# Shaping a minibinder for a Cyanovirin-N domain protein

A phenylalanine on a strand, flanked by a cysteine-bearing loop, marks this site on the Cyanovirin-N domain-containing protein of Petromyces alliaceus. A helical minibinder of 91 residues is modelled against it. Every structure and effect described here is a model's prediction, plausible but unconfirmed by experiment.

Target sequence: MRPVNLARAAMVTWALQFGSAVAAERTNWKVEVFLDDLCEQSTGVWIDNHKSGCERLDSLPDIRSIKATGDDLNARCGWNVFACENTECQKGWELQKDICLRVGVGDLKDAIKSYIVVETPCV

Starting binder sequence: QNYAFTDPQLDFFEAVLDGAKLSKKQKKLVEKIKEAEDVTKEDIKSFMRLIKSVSKKKKNPNFYLKVSKAAFVEQFEDNGLDIEDFKEELQ

Computed backbone of the complex, before any changes:
């Protein structure tokens, strides 16, 4: 007889139900934007643990590269980050965790004009 | 109204549908979703399928597919809807 009922999934379910009210289960994301193509000359940094909505970058000099960091980037129940060529987040290119994304990739032919951070589903 | 979307969410869906050729039935569905009057679960599922279909035809479909999925999940969570009801459409 192998009674393994001491390990219960109820604690995990209970924690997820409580955590969802404050979105505490997703860690901080960080987005940094740069004047050069190599993510070296920083000109803007944002850190948060909420989805961002569309963040306009047109108040800065032309942004040539962007990088996102955070443990939950590109993960289930985490974050996706997109760099966009217009100020309305309508043409976007996905950032990979810790990888510099520069103009000249995909639809990012000129300056990066906005970014957006969205939640990834937990299901 | 359990199925009402926010104005930013609707603005994004309009951007997805921009330039798409929609049938008369599809246009009526879009207007029903925007008005949020008598919207049923099947209406939402049909709308999700329409958005996915149009997103796949965009130049950068990955962006539109992922952002629209996030918008749907956000609406469902904010309004206490069971996401498992829409599992197939979210795939």
């Amino acid at each position: 007889m192998r009674p393994v009922n001491l390990a219960r999934a109820a604690m995990v379910t209970w924690a997820l139900q409580f955590g969802s009210a404050v979105a505490a289960e997703r860690t901080n994301w960080k987005v940094e934007v740069f004047l050069d193509d190599l993510c070296e000359q920083s000109t803007g940094v944002w850190i948060d643990n909420h989805k961002s909505g569309c963040e306009r970058l047109d108040s800065l000099p032309d942004i040539r590269s962007i990088k996102a960091t955070g443990d939950d980037l590109n993960a289930r129940c985490g974050w996706n980050v997109f760099a966009c060529e217009n100020t309305e987040c309508q043409k976007g290119w996905e950032l990979q965790k810790d990888i510099c994304l520069r103009v000249g990739v995909g639809d990012l032919k000129d300056a990066i004009k906005s970014y957006i951070v969205v939640e990834t589903p937990c299901v | 109204q359990n199925y009402a979307f926010t104005d930013p969410q609707l603005d994004f869906f309009e951007a997805v549908l921009d330039g798409a050729k929609l049938s008369k039935k599809q246009k009526k569905l879009v207007e029903k979703i925007k008005e949020a009057e008598d919207v049923t679960k099947e209406d939402i599922k049909s709308f999700m399928r329409l958005i996915k279909s149009v997103s796949k035809k965009k130049k950068n479909p990955n962006f539109y597919l992922k952002v629209s999925k996030a918008a749907f999940v956000e609406q469902f969570e904010d309004n206490g809807l069971d996401i498992e009801d829409f599992k197939e459409e979210l795939q």

The binder's fourth helix lies across the target's Phe82, Val118 and Pro121, and its near end meets the target loop from Cys89 to Glu94. Mutations are always in the binder. Each mutant is made from the best design so far and compared with it.

## The outskirts and the fourth helix

What happens with glutamine in place of Pro8, asparagine in place of Asp11 and lysine in place of Glu37, none of which keeps steady contact with the target?

Result: The set is predicted to be neutral. Gln8 grazes the target's Gly53 and Cys54, Asn11 brushes its Gln90, and Lys37 finds no partner. Such glancing contacts probably add little.

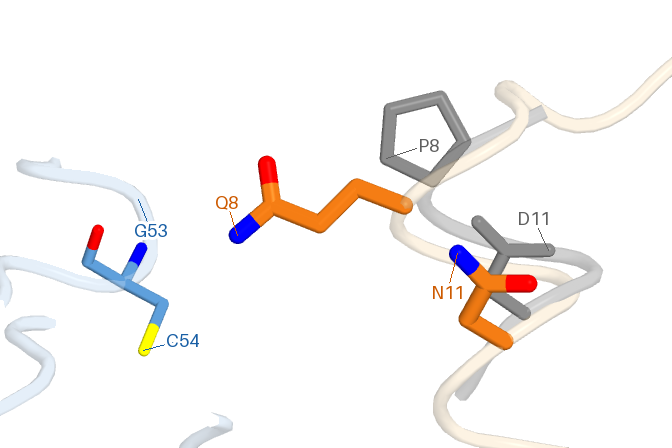
Glutamine in place of Pro8 and asparagine in place of Asp11, with the target's Gly53 and Cys54; old side chains are gray, new ones orange and target residues blue. Here and below, any dashes link polar atoms that lie close in one sampled model; some don't hold up in repeat predictions, and the text doesn't count them.

How does the binder fare with glutamine in place of Ala71, a fourth-helix residue with no lasting target contact?

Result: It is expected to be a much weaker binder. The model cannot place it reliably on the target, and the contacts do not explain why.

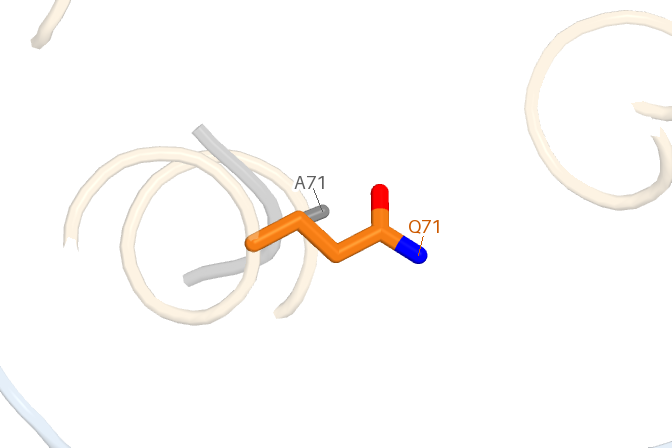
Glutamine in place of Ala71, overlaid on the earlier pose, with no target residue near enough to draw.

Tyr64 skims the target's Gln90 and Lys91, while Glu77 lies near the like-charged Glu119 of the target. What about histidine in place of Tyr64 and phenylalanine in place of Glu77?

Result: The predicted effect is strongly negative, and no dependable binding arrangement emerges. Any relief of charge repulsion seems to be outweighed, but either mutation could be responsible.

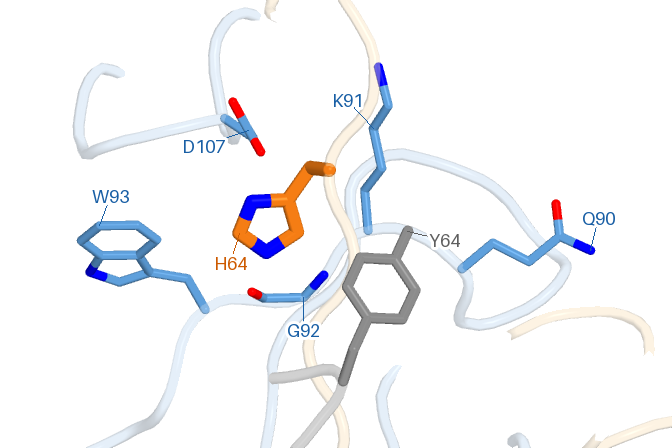
Histidine in place of Tyr64, overlaid on the earlier pose, with the target's Gln90, Lys91 and Trp93.

Lys69 rests against the target's Pro121. What does histidine in place of Lys69 do?

Result: Predicted binding is about the same. His69 also leans on Pro121, suggesting that a ring can supply this contact as well as the carbon chain of lysine can.

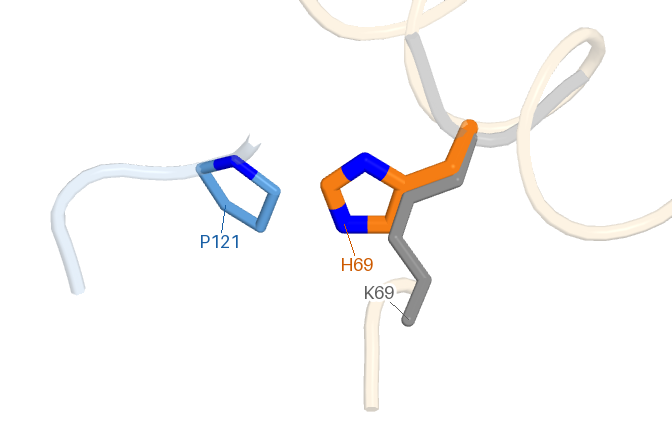
Histidine in place of Lys69, beside the target's Pro121.

And what of glutamate in place of Lys69, reversing the charge next to the target's Pro121?

Result: This mutation is predicted to be neutral. Glu69 keeps the contact, and since proline has no charge to pair with, the sign probably matters little.

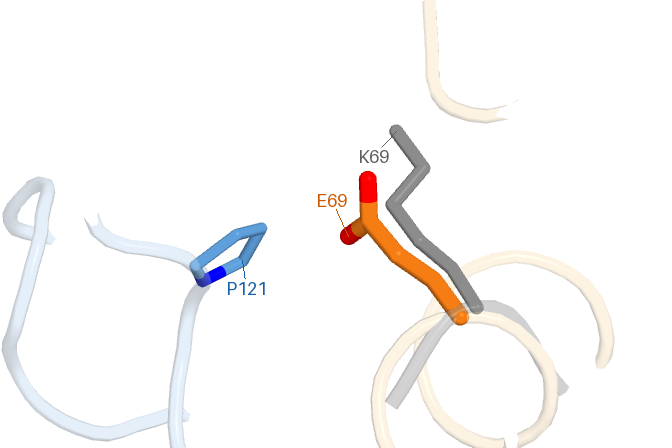
Glutamate in place of Lys69, beside the target's Pro121.

## Around the target's Phe82 and Val118

Asn62 forms a hydrogen bond with the target's Glu94. What follows from tyrosine in place of Asn62?

Result: The mutant is a far poorer predicted binder, with no trustworthy position on the target. A bulky ring probably cannot reproduce the short amide's hydrogen bond and may crowd the surface.

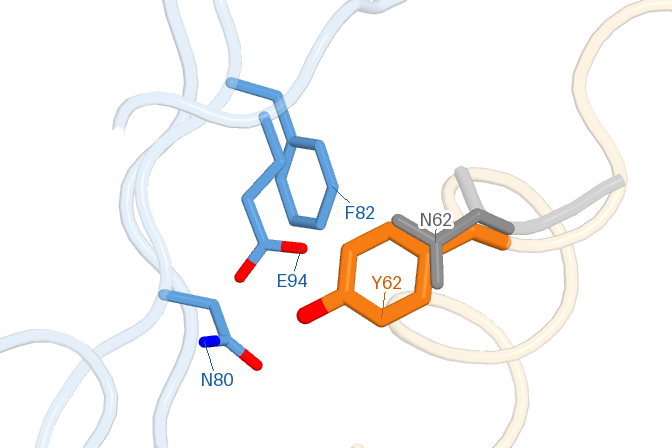
Tyrosine in place of Asn62, overlaid on the earlier pose, with the target's Asn80, Phe82 and Glu94.

Phe63 nestles among the target's Phe82, Cys84, Cys89, Gln90, Lys91 and Gly92, and Glu74 lies against its Lys51. What happens with tyrosine in place of Phe63 and glutamine in place of Glu74?

Result: The pair is predicted to be highly deleterious, leaving the complex uncertain. The added hydroxyl may be awkward in a snug pocket, or the lost negative charge near Lys51 may matter; this mutant cannot separate the two.

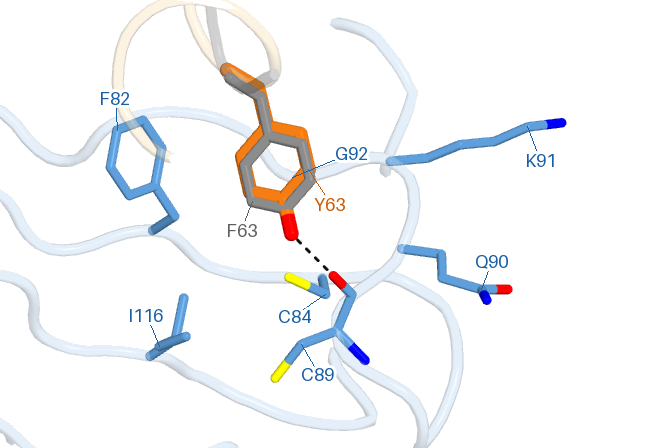
Tyrosine in place of Phe63, with the target's Phe82, Cys84 and Cys89 to Gly92.

What does leucine in place of Phe63 do by itself, in that pocket between the target's Phe82 and loop?

Result: Much weaker binding is expected, and the model settles on no clear arrangement. Leucine is hydrophobic too, but it likely lacks the reach and flat face needed to meet both strand and loop.

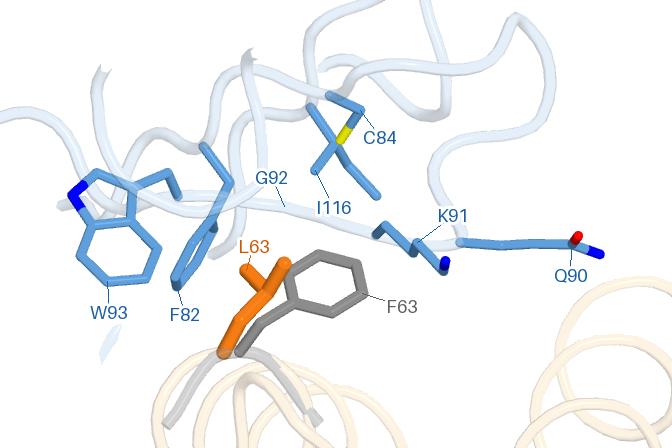
Leucine in place of Phe63, overlaid on the earlier pose, with the target's Phe82, Cys84 and Gln90 to Trp93.

Ala70 sits against the target's Val118. How does valine in place of Ala70 fare?

Result: The predicted effect is sharply negative, with no reliable placement. The helix may pass too close to the strand for a branched side chain, and valine also favors helices less than alanine does.

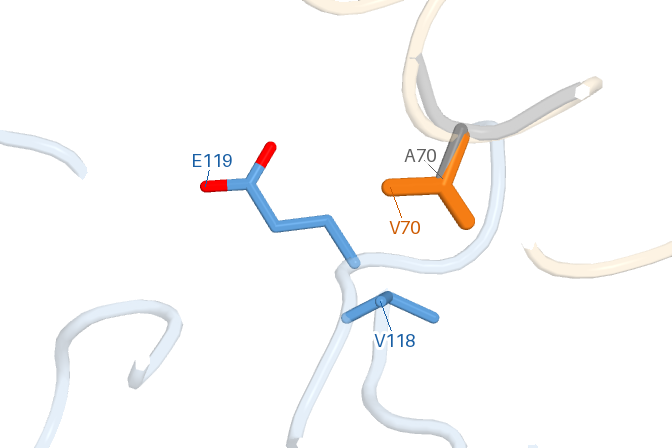
Valine in place of Ala70, overlaid on the earlier pose, with the target's Val118 and Glu119.

## The binder's loop and the helices around it

Lys59, in the loop before the fourth helix, makes a salt bridge with the target's Asp107, whereas Phe47 and Ala71 have no steady target partner. What comes of leucine in place of Phe47, proline in place of Lys59 and glutamine in place of Ala71?

Result: This mutant is a better predicted binder and becomes the best design so far, carrying all three mutations forward. None of the new residues holds a target contact, so the salt bridge is gone. Elsewhere, Asn60 gains a hydrogen bond to the backbone of the target's Lys91, Val73 meets its Pro121 and Lys87 reaches its Val123. Phe63 leaves the target's Cys84, and Lys69 leaves Pro121.

The binder may be settling slightly differently, though no single mutation can be credited. Gln71, very unfavorable alone, is accommodated in this company.

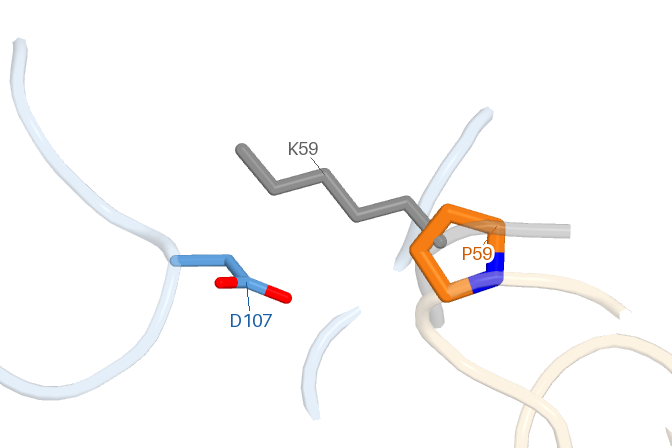
Proline in place of Lys59, with the target's Asp107.

Phe76, on the fourth helix, makes no regular contact with the target. What is the effect of isoleucine in place of Phe76?

Result: The mutant is expected to be a stronger binder, and Ile76 is kept. It has no steady target contact either, so any explanation is indirect, perhaps a change in the binder's internal packing.

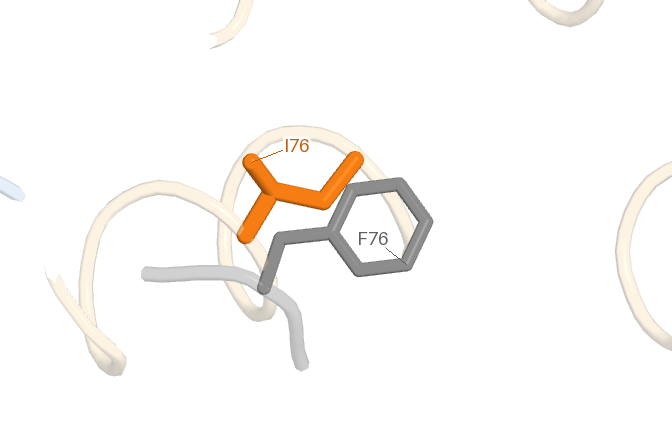
Isoleucine in place of Phe76, with no target residue near enough to draw.

Pro8 has no stable target partner, and Glu74 now forms a salt bridge with the target's Lys51. What about tyrosine in place of Pro8 and threonine in place of Glu74?

Result: Together they are predicted to be strongly deleterious, and the binder's position becomes doubtful. Threonine cannot make the salt bridge, a plausible cost, but the large ring at position 8 could also be to blame.

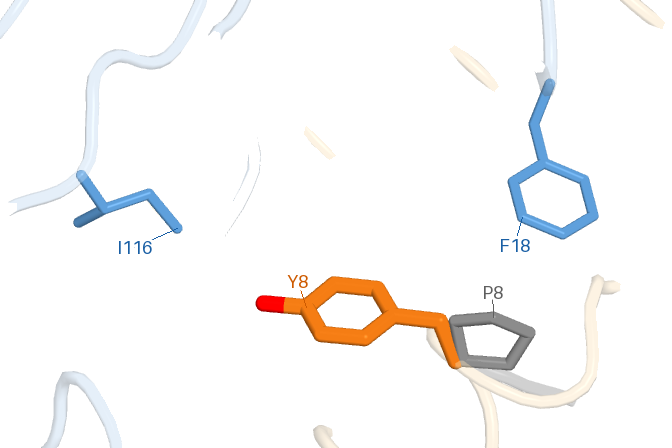
Tyrosine in place of Pro8, overlaid on the earlier pose, with the target's Phe18 and Ile116.

Neither Pro59 nor Gln75 steadily touches the target. What happens with glutamate in place of Pro59 and alanine in place of Gln75?

Result: The predicted effect is positive, and both mutations join the best design so far. Glu59 lies along the target's Lys91 and forms a salt bridge with it, despite being near the like-charged Asp107 of the target. Ala75 makes no lasting contact. The new charge pair is a likely contributor, although alanine may also help by steadying the helix.

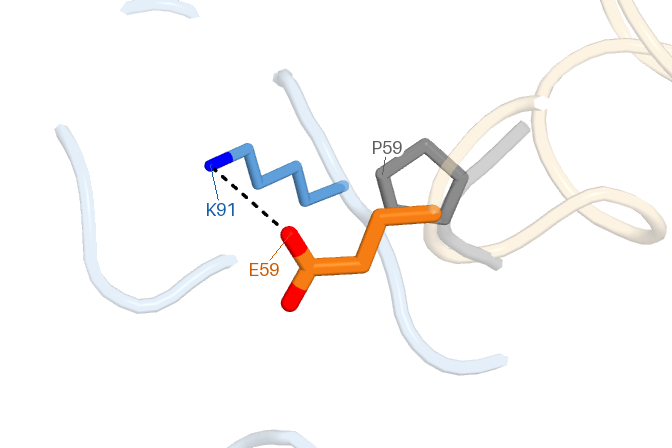
Glutamate in place of Pro59, with the target's Lys91.

## The hydrophobic patch and its rim

Val67 touches the target's Phe82 and Val118. What does leucine in place of Val67 bring?

Result: Stronger binding is predicted, so Leu67 is carried forward. It touches the same partners, probably filling the space between them more fully while suiting the helix better. Asn60 also comes to rest on the target's Trp93, and Glu59 is no longer close to its Asp107.

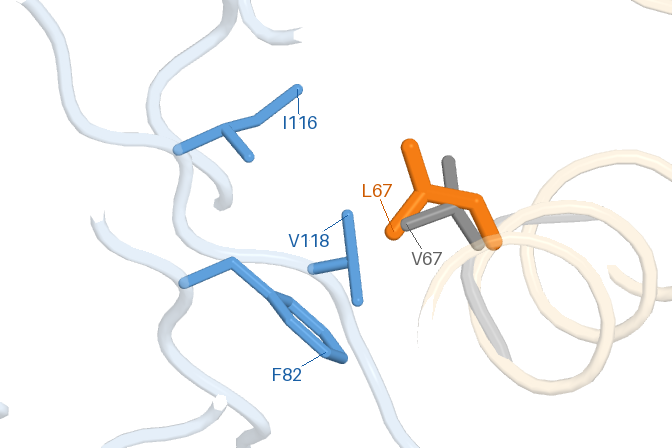
Leucine in place of Val67, with the target's Phe82, Ile116 and Val118.

Glu59 pairs with the target's Lys91, Val73 lies on its Pro121, and Leu90, in the fifth helix, covers its Val123. What follows from leucine in place of Glu59, threonine in place of Val73 and isoleucine in place of Leu90?

Result: This is a much poorer predicted binder, for which the model finds no convincing complex. It gives up a charge pair, puts a hydroxyl into a nonpolar contact and reshapes another, and any of these could contribute.

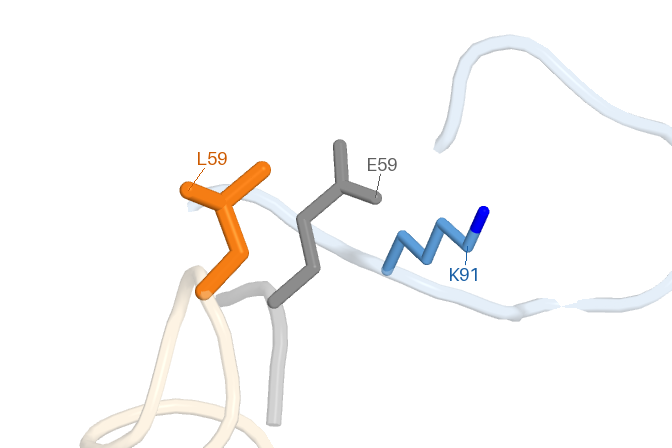
Leucine in place of Glu59, overlaid on the earlier pose, with the target's Lys91.

Tyr64 now hydrogen-bonds to the target's Gln90, while Glu84 grazes its Val123 and Lys87 presses against that valine. How does the binder fare with glutamine in place of Tyr64, phenylalanine in place of Glu84 and methionine in place of Lys87?

Result: It is expected to be a far weaker binder, with an unresolved position on the target. Glutamine may not reach as far as tyrosine, or losing two charged residues may unsettle the fifth helix.

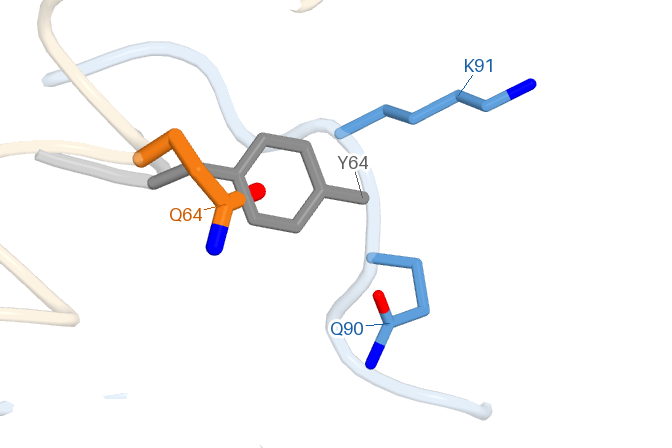
Glutamine in place of Tyr64, overlaid on the earlier pose, with the target's Gln90 and Lys91.

Asp11, in the first helix, has no steady contact with the target. What does asparagine in place of Asp11 do alone?

Result: The predicted effect is negative. Asn11 has no regular partner either, so the contacts offer no explanation. The same mutation was part of a neutral set earlier, so its effect may depend on context.

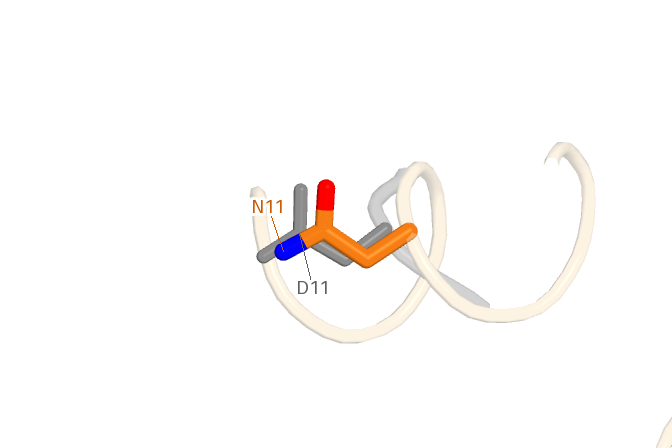
Asparagine in place of Asp11, with no target residue near enough to draw.

Glu59 bridges to the target's Lys91, Phe63 sits between its Phe82 and Gln90 to Gly92, and Leu90 rests on its Val123. What about serine in place of Glu59, tyrosine in place of Phe63 and methionine in place of Leu90?

Result: The combination is predicted to be markedly deleterious. Tyr63 stays in the pocket and hydrogen-bonds to the backbone of the target's Cys89, and Met90 touches the target's Pro121 as well as Val123. However, Ser59 only brushes Lys91, Asn60 leaves the target's Trp93, and Tyr64 loses its bond to Gln90. The losses along the target loop seem to outweigh the gains.

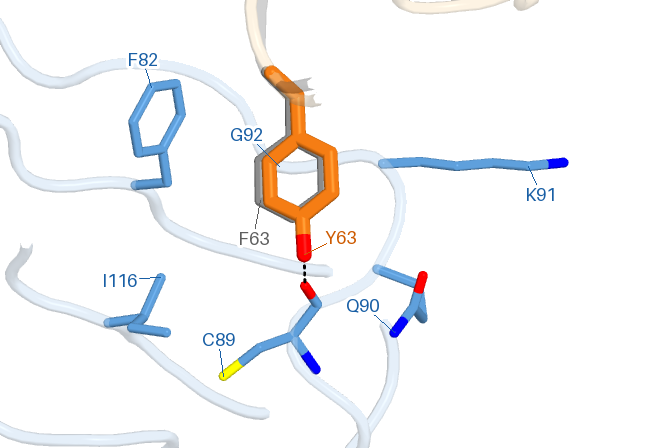
Tyrosine in place of Phe63, with the target's Phe82 and Cys89 to Gly92.

What happens with serine in place of Phe63, whose ring meets the target's Phe82, Gln90, Lys91 and Gly92?

Result: The mutant is a far poorer predicted binder and cannot be placed with confidence. A small polar side chain probably leaves the pocket mostly empty.

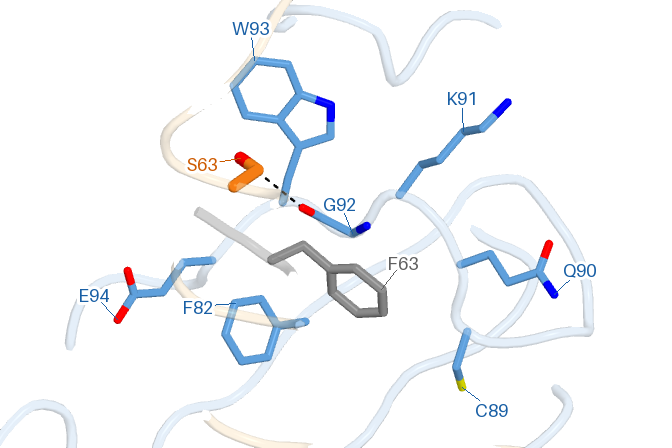
Serine in place of Phe63, with the target's Phe82 and Cys89 to Glu94.

## The interface as a whole

The best design overall is the mutant that introduced Leu67, and it also carries Leu47, Glu59, Gln71, Ala75 and Ile76. It is a far better predicted binder than the starting design, with a confidently modelled interface.

Final binder sequence: QNYAFTDPQLDFFEAVLDGAKLSKKQKKLVEKIKEAEDVTKEDIKSLMRLIKSVSKKKENPNFYLKLSKAQFVEAIEDNGLDIEDFKEELQ

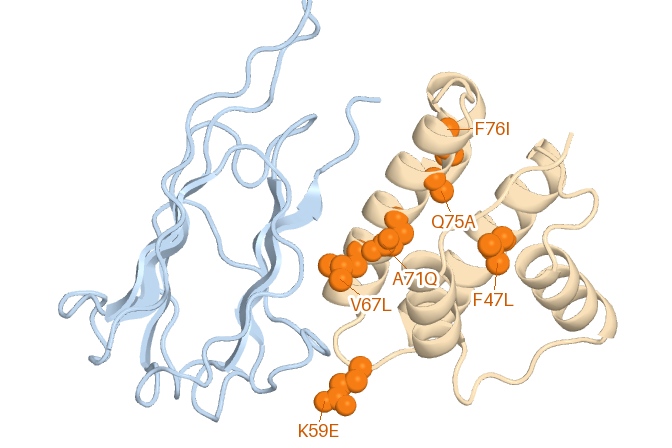
The final complex, with the target pale blue, the binder pale orange and side chains that differ from the start as orange spheres.

The predictions favor a closely fitted hydrophobic center: phenylalanine at binder position 63 between the target's Phe82 and loop, leucine at 67 across its Phe82 and Val118, and a small alanine at 70 against Val118. Farther along, the binder's Val73 covers the target's Pro121, while Ile83, Lys87 and Leu90 gather around its Val123.

At the rim, the favored design pairs the binder's Glu59 with the target's Lys91, Glu74 with Lys51, and Lys66 with Glu94. The binder's Asn60 hydrogen-bonds to the backbone of the target's Lys91 and Gly92, Asn62 to Glu94, and Tyr64 to Gln90. Of these rim positions, only 62 was changed alone, so the value of the others is less certain. Position 69 tolerates either charge in the starting design.

The predictions argue against leucine or serine at 63, valine at 70 and tyrosine at 62. Tyrosine at 63 and the loss of glutamate at 59 or 74 also look risky, though they were tried only in combinations. Residues without steady target contacts, such as those at 11, 71 and 76, can still shift predicted binding and are best judged within the whole design.